# A nanobody on the MSP domain-containing protein of *Heligmosomoides polygyrus*

Target, MSP domain-containing protein from *Heligmosomoides polygyrus*: MPFKIEPAEVTLPAAGGQSTHQLQNNTDKKMMFKVKSSNNDEYRVKPVFGFIEPTGNASIEVIRLNGAPCNDRLVVQFAPAPSDATDAKEAFGKVEEPMAMFTINLTAT

Starting nanobody, the first parent: QVQLQESGGGLVQAGGSLRLSCAASGSIDSDHAMGWYRQAPGKQREFVAISDPRRNDPAGSVKGRFTISRDNAKNTVYLQMNSLEPEDTAVYYCNVFDETNEYWGQGTQVTVSA

Backbone model:
Amino acid sequence: MPFKIEPAEVTLPAAGGQSTHQLQNNTDKKMMFKVKSSNNDEYRVKPVFGFIEPTGNASIEVIRLNGAPCNDRLVVQFAPAPSDATDAKEAFGKVEEPMAMFTINLTAT
Amino acid sequence: QVQLQESGGGLVQAGGSLRLSCAASGSIDSDHAMGWYRQAPGKQREFVAISDPRRNDPAGSVKGRFTISRDNAKNTVYLQMNSLEPEDTAVYYCNVFDETNEYWGQGTQVTVSA
């Protein structure tokens, strides 16, 4: 599998909490990622954009803000990083199609 | 390009209160979230609370004893800590982030004596 997310699901208190997820780049290419959320009102992700070295990992932190219990998801998009890129947000703005997408399921109770 | 200055830490008796402040300067805008983490000796740094400029609600891992607030005009976030316990003893770090960047303060020590 070229990419993996651990864990790919989490349950958090609806009143607030956080979780950490590892994004694994199992390819021999430098990758960049973007995180999209189905619920930007109650969730924040740190960072939303970043790079992952070949065969490396990156961490994202998912922060739950106070809100009603619900089910949501994050979609993590992966694309090859340009060799000279230093700003993942800027580089991702030029991507027409991501190479892969993965879901993190979010449950708030 | 963002500089953070924490203040308000110190020594307090159990059951007491402290108010931490973090003033941000430099290239900060309305997209930056501001918050607090803490690290006790021998433990991993843990999330405490954040304030997002689009929301001013408390959100954090520590019960209702801690309240976060933000003064956008001063780019300053506050952590009001009530009913402190010895287990709250830690270095408290201000954290500011946006979609791609993250900044940390130097930390302020909070020590809660029994």

The structures and the binding effects described here are all computed from structural models; none has been measured.

## The CDR1 loop and the CDR2 rim

Predicted affinity for the target after D31N and P58V: improved. Numbering is sequential along the nanobody chain. In the parent, D31 in CDR1 has no steady contact with the target, and P58 in CDR2 only grazes the target's N66. Neither N31 nor V58 makes a steady contact of its own. The modelled changes lie nearby: the binder's F47 gains a backbone hydrogen bond to the target's Q18 and packs on L65 instead of Q18, while A59 loses its packing on L65. These shifts don't clearly explain the gain, and the two substitutions aren't separated. Both are carried forward, and this mutant becomes the parent.

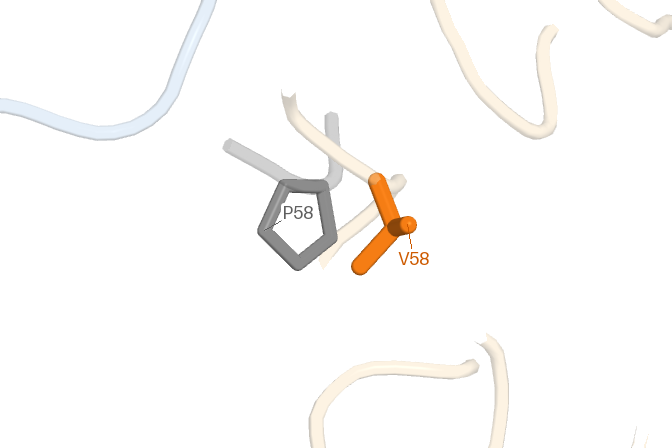
Close-up of P58V, with the old side chain in gray and the new one in orange; target residues would be blue, but none is close enough to be drawn. Only one of the repeated predictions is pictured each time, with dashes for its possible hydrogen bonds; the discussion ignores those that don't recur across predictions.

Relative to the parent, R55Y, D57S and E99Y together seem to strongly disfavor complex formation with the target. In CDR2, R55 hydrogen-bonds to the backbone of the target's D41 and N66 and packs on L65; Y55 keeps the packing on L65 and adds D41, but loses the hydrogen bonds. D57 also bonds to the N66 backbone, which S57 does not, though it still packs on L65. In CDR3, Y99 retains the backbone pairing with V48 and F49 and the packing on V48, F49 and K89, but not E99's salt bridge with K89. A likely reason is the loss of polar contacts from CDR2 to the target's loops, although no single substitution can be blamed. The parent stands.

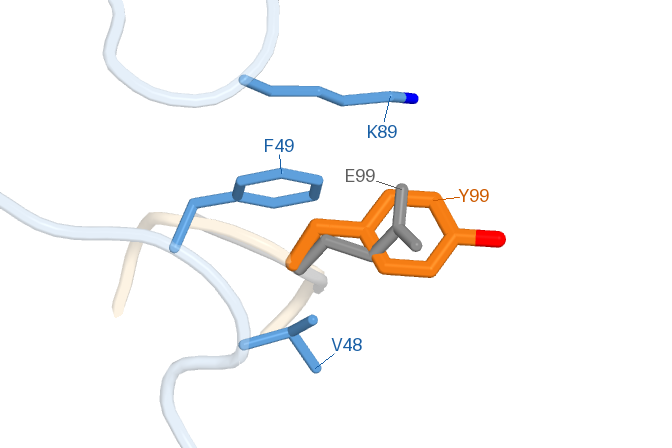
Close-up of E99Y with the target's V48, F49 and K89.

## CDR3 position 102 and the charged face of CDR2

The mutant with E102S should bind the target more avidly than the parent, by prediction. E102, in CDR3, packs on the target's K46 and forms a salt bridge with it, but also sits close to the like-charged E61. S102 makes only slight contact with K46. Elsewhere, the binder's R54 now packs on N40 and D41. It may be that relief from the repulsion by E61 outweighs the lost salt bridge. S102 is carried forward in the new parent.

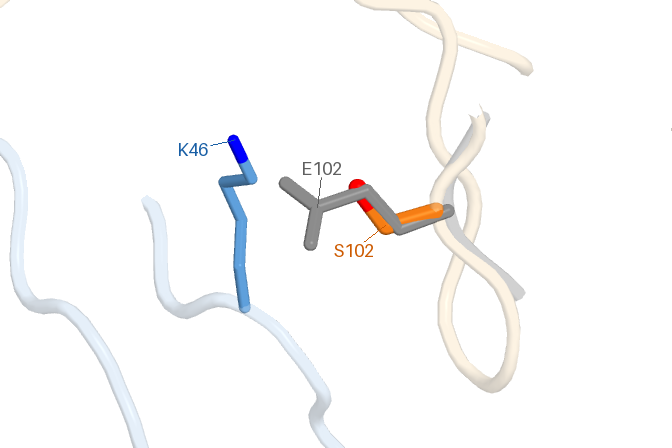
Close-up of E102S with the target's K46.

It is R54Q, V58N and T100Y whose consequences for binding are reported here: predicted binding worsens greatly. In the parent, R54 packs on the target's N40 and D41 and forms a salt bridge with D41, despite lying near the like-charged R44. V58 lightly touches A15, and T100 in CDR3 packs on F49 and K89. The model finds no reliable placement for this mutant, so its new contacts can't be read. Q54 has no charge with which to pair with D41, which may contribute, but the three substitutions are not isolated. The parent is unchanged.

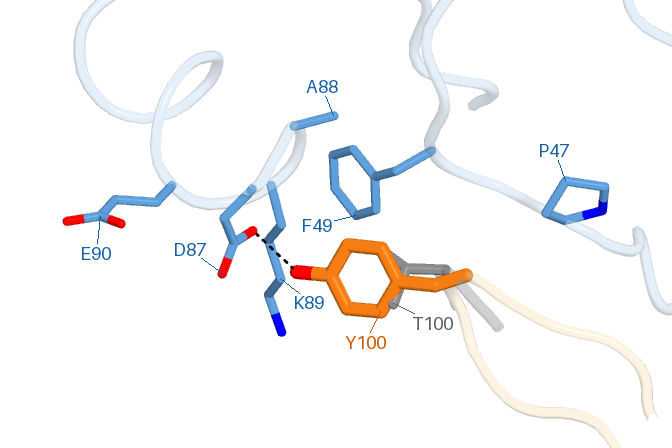
Close-up of T100Y with the target's P47, F49, D87, A88, K89 and E90.

For R55K with D57E, the predicted effect on binding to the target is strongly unfavorable. Both substitutions preserve charge, yet the modelled binder settles elsewhere on the target. R55 and D57 both pack on L65 and hydrogen-bond to the N66 backbone in the parent. In the new pose, K55 instead packs on the target's M101 and bonds to its backbone, while E57 forms a salt bridge with the target's R73. The inference is that charge alone does not suffice here and that side-chain size and shape matter too. Which substitution moves the binder is unknown, and neither is kept.

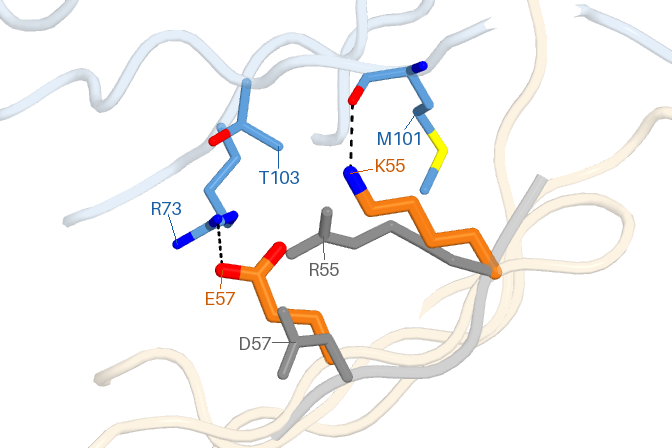
Close-up of R55K and D57E, with the old binder laid onto the new pose, beside the target's R73, M101 and T103.

I'd call D52H, R54Q and N95T together a clear loser for binding the target, as far as the models can predict. D52 in CDR2 forms a salt bridge with the target's R44, R54 pairs with D41, and N95 in CDR3 hydrogen-bonds to K46. Again no trustworthy placement emerges, so the fate of these contacts is unknown. H52 lacks aspartate's firm negative charge and Q54 lacks arginine's positive one, so weaker charge pairing is a plausible cause. The share of each substitution remains open, and the parent stays as it was.

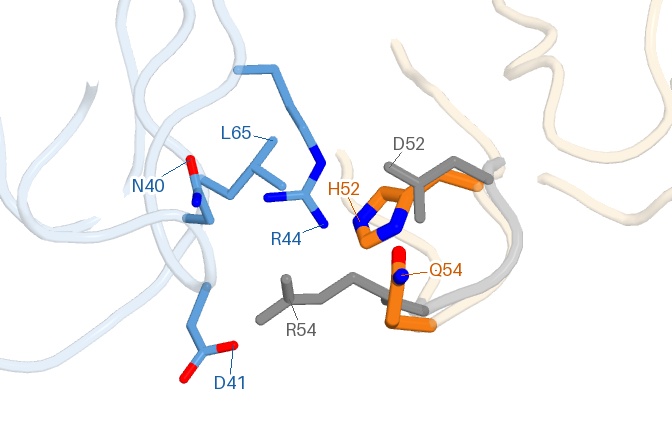
Close-up of R54Q and D52H, with the mutant laid onto the earlier pose, beside the target's N40, D41, R44 and L65.

## The CDR3 strand and the K46 patch

Predicted affinity for the target after E99L: reduced. This substitution stands alone, so the effect belongs to position 99. L99 keeps the backbone pairing with the target's V48 and F49, as well as the packing on V48, F49 and K89. What disappears is the salt bridge between E99 and K89. A wholly hydrophobic side chain probably suits this site, beside a charged lysine, less well than a charged one. E99 remains in the parent.

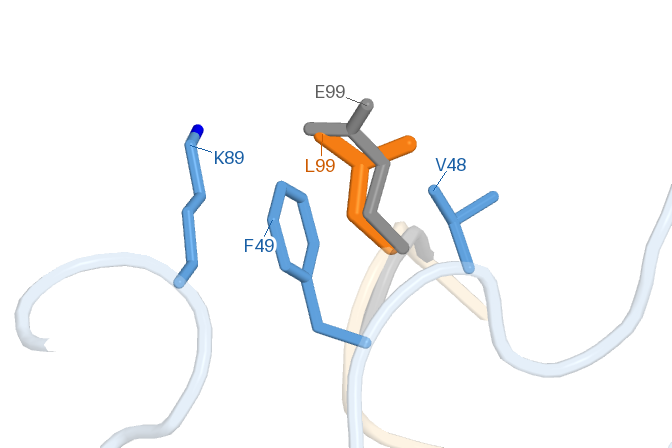
Close-up of E99L with the target's V48, F49 and K89.

Relative to the parent, V58I, F97Y and T100A together seem to strongly disfavor complex formation with the target. I58 has no steady contact, where V58 has a faint one with A15. Y97 still packs on the target's K46, as F97 does. T100 packs on F49 and K89, whereas A100 only brushes P47 and F49. The binder's R45 gains a backbone hydrogen bond to Q18, and R54 shifts its packing from D41 to R44. The smaller A100 may leave F49 less well covered, but the contacts hardly account for so large a predicted loss. None of the three is carried forward.

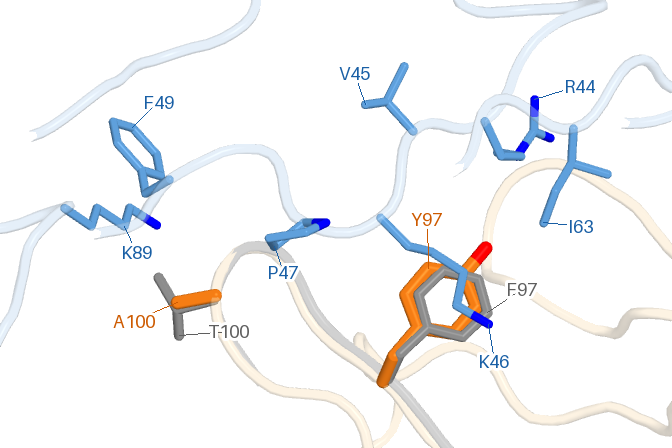
Close-up of T100A and F97Y with the target's R44, V45, K46, P47, F49, I63 and K89.

The mutant with N95R and E99G should bind the target far less avidly than the parent, by prediction. In the parent, N95 hydrogen-bonds to K46, while E99 pairs with the V48 and F49 backbone and reaches K89. The mutant's placement is too uncertain to show what replaces these contacts. R95 would bring a positive charge towards the positive K46, a likely source of repulsion, but G99 arrives at the same time and could matter as much. The parent is retained.

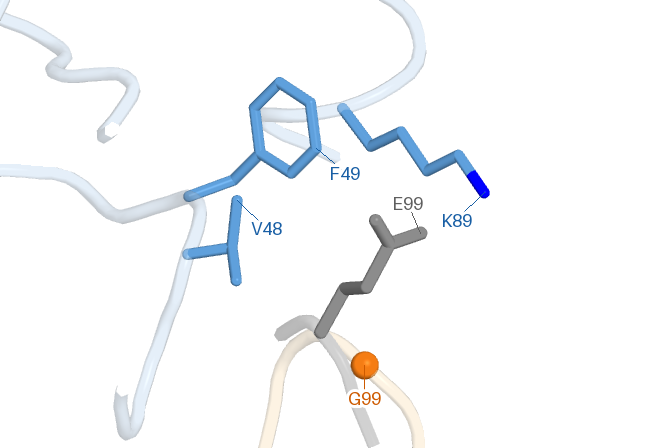
Close-up of E99G, with the mutant laid onto the earlier pose, beside the target's V48, F49 and K89.

It is S102R whose consequences for binding are reported here: predicted binding worsens greatly. S102 makes little contact with K46, while R102 packs on K46 and forms a salt bridge with the target's E61. R45 also gains a backbone hydrogen bond to Q18, though R54 no longer packs on D41. More contact at position 102 thus accompanies a worse prediction. Repulsion between R102 and K46 is a plausible reason. S102 stays.

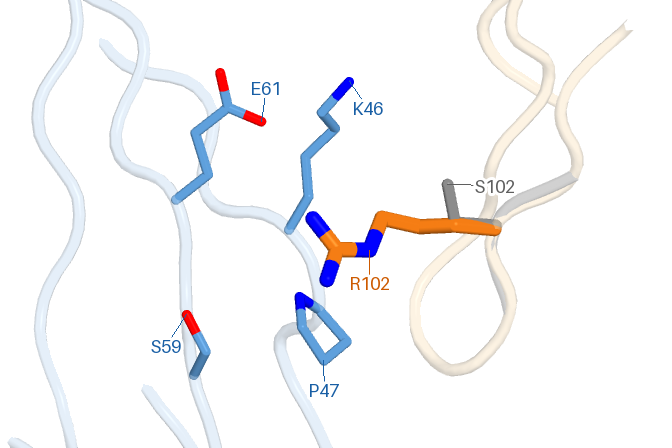
Close-up of S102R with the target's K46, P47, S59 and E61.

For V58R with F97K, the predicted effect on binding to the target is strongly unfavorable. F97 packs on K46 in the parent, and V58 touches A15 only lightly. The model offers no dependable pose for the mutant. K97 replaces an aromatic ring with a positive charge facing another lysine, which probably disfavors this contact, but R58 may also contribute. Both substitutions are dropped.

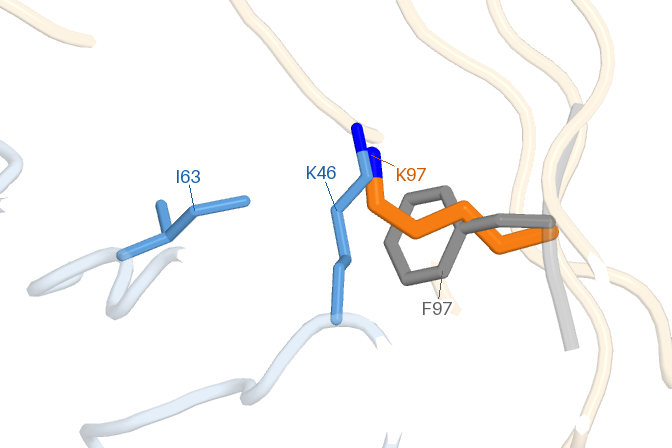
Close-up of F97K, with the mutant laid onto the earlier pose, beside the target's K46 and I63.

I'd call F97R a clear loser for binding the target, again by prediction. Here position 97 changes alone, so the large loss can be assigned to it. The parent's F97 packs on K46; where R97 would sit is unclear, since the model gives no reliable placement. The simplest inference is that a positive side chain is poorly suited to a site next to K46. F97 is kept.

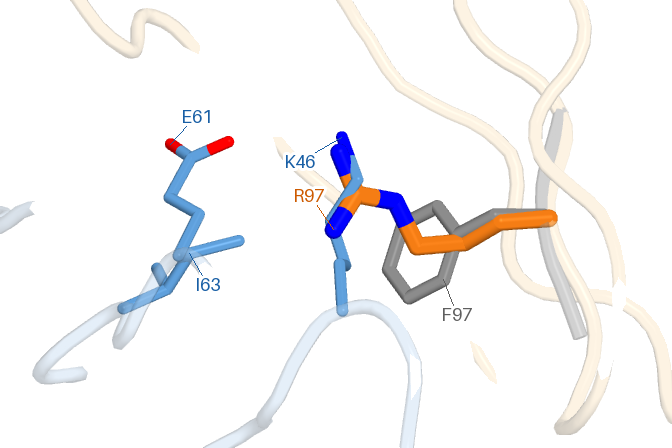
Close-up of F97R, with the mutant laid onto the earlier pose, beside the target's K46, E61 and I63.

Predicted affinity for the target after D52T, D57G and N95S: greatly reduced. The parent's D52 pairs with R44, D57 packs on L65 and hydrogen-bonds to the N66 backbone, and N95 bonds to K46. No pose of this mutant can be trusted, so the new contacts are unknown. G57 has no side chain with which to hold L65 or N66, a probable handicap, though T52 and S95 cannot be excluded as causes. The parent does not change.

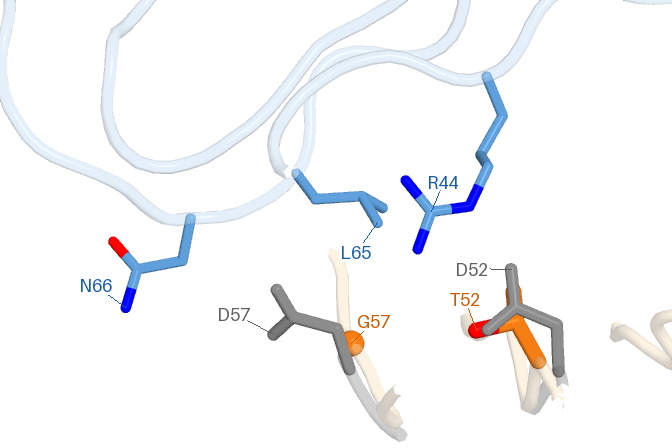
Close-up of D57G and D52T, with the mutant laid onto the earlier pose, beside the target's R44, L65 and N66.

## CDR2 and CDR3 around the target's loops

Relative to the parent, D57N seems to favor complex formation with the target. N57 keeps the packing on L65 and the hydrogen bond to the N66 backbone, and now packs on N66 too. Around it, R55 gains a salt bridge with the target's E42, while R45 and V58 gain backbone hydrogen bonds to Q18 and N66. In exchange, Y37 loses its contacts with E61, and R54 its packing on D41. Asparagine, a neutral side chain of nearly the same size, presumably preserves what aspartate does here. N57 is carried forward in the new parent.

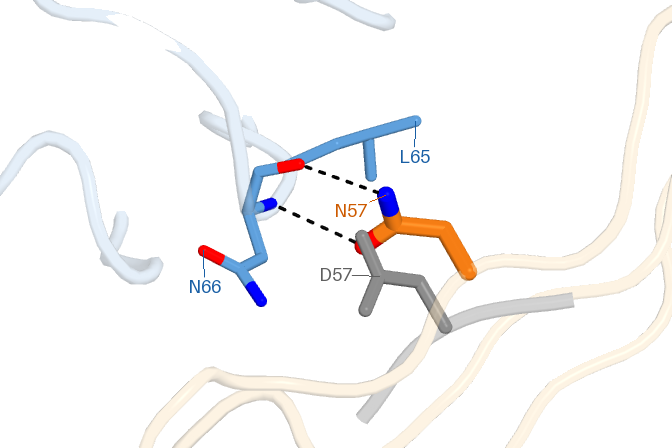
Close-up of D57N with the target's L65 and N66.

The mutant with R54Y, N95E and E99Y should bind the target far less avidly than the parent, by prediction. R54 hydrogen-bonds to the N40 backbone and pairs with D41, N95 bonds to K46, and E99 forms a salt bridge with K89 beside its backbone pairing. The mutant's pose is unresolved. Y54 cannot replace the charge that pairs with D41, which may be part of the cause, but the substitutions are not separated. All three are set aside.

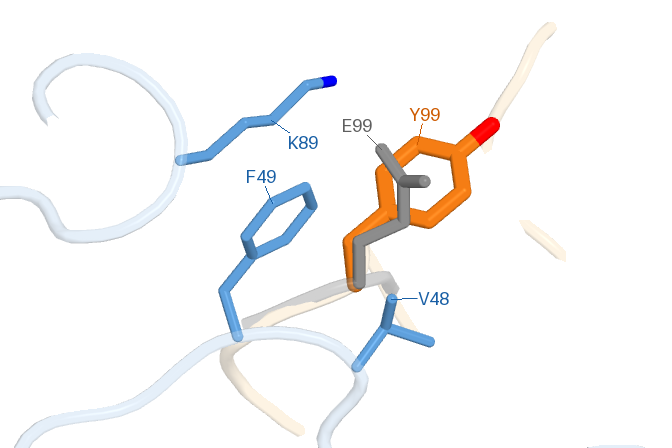
Close-up of E99Y with the target's V48, F49 and K89.

It is I50L, A59I and E99R whose consequences for binding are reported here: predicted binding improves. L50 touches R44 and L65 only lightly, where I50 packs on L65. I59 packs on the target's G16, whereas A59 barely meets A15 and N66. R99 keeps the backbone pairing and the packing on V48 and F49, but gives up the salt bridge and lies near the like-charged K89. Y37 regains its contacts with E61, and R55 again bonds to the N66 backbone. The larger hydrophobic I59 may help, but no substitution is isolated. All three are carried forward.

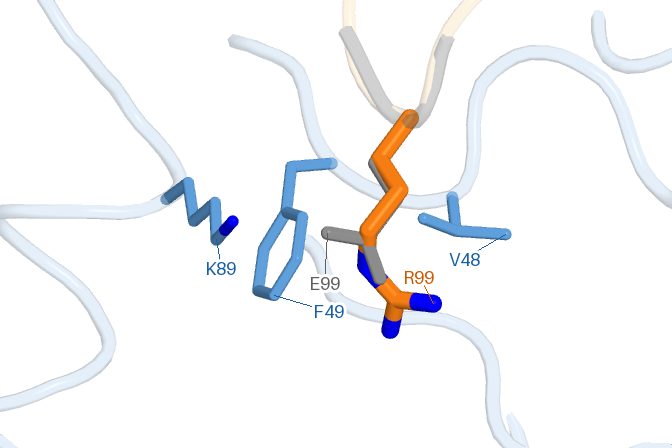
Close-up of E99R with the target's V48, F49 and K89.

This mutant is the overall best, with a predicted improvement over the starting design that is large: QVQLQESGGGLVQAGGSLRLSCAASGSIDSNHAMGWYRQAPGKQREFVALSDPRRNNVIGSVKGRFTISRDNAKNTVYLQMNSLEPEDTAVYYCNVFDRTNSYWGQGTQVTVSA

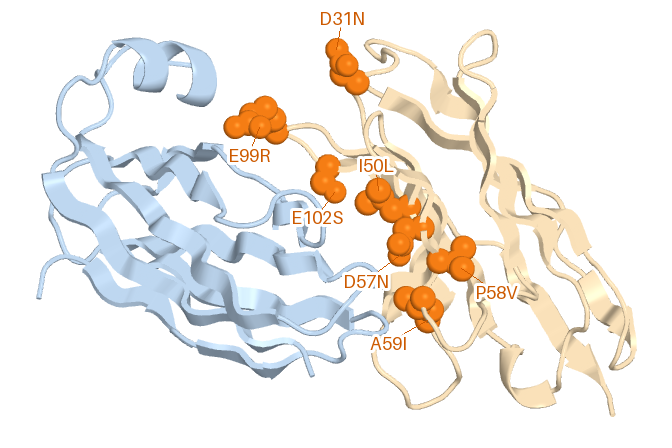
The whole final complex, with the target in pale blue, the binder in pale orange and the side chains that differ from the start as orange spheres.

## What this target wants from a binder

The predictions favor a CDR2 that grips the target's loops with specific polar side chains. Arginine at 55 and asparagine at 57 reach L65 and N66, and asparagine is favored over aspartate in a direct comparison. D52 and R54 pair with R44 and D41. Every mutant that alters 52, 54 or 55 is predicted to do much worse, but always alongside other substitutions, so the importance of each position is likely rather than shown.

In CDR3, the predictions favor phenylalanine at 97 against K46 and I63; arginine there is disfavored on its own. Position 102 suits a small neutral serine better than glutamate or arginine, even though both of these make more contact. N95 is best left to bond with K46, since no mutant that replaces it does well, though none replaces it alone. T100 likewise has no favored replacement.

Position 99 pairs through its backbone with V48 and F49. Leucine is disfavored there, while arginine is accepted within a favorable trio, so its own effect is uncertain. The same doubt covers L50 and I59, and V58, which arrives with N31.

What to avoid, then, is added positive charge beside K46, loss of the polar contacts to the D41 and N66 loops, and the assumption that more contact means better predicted binding.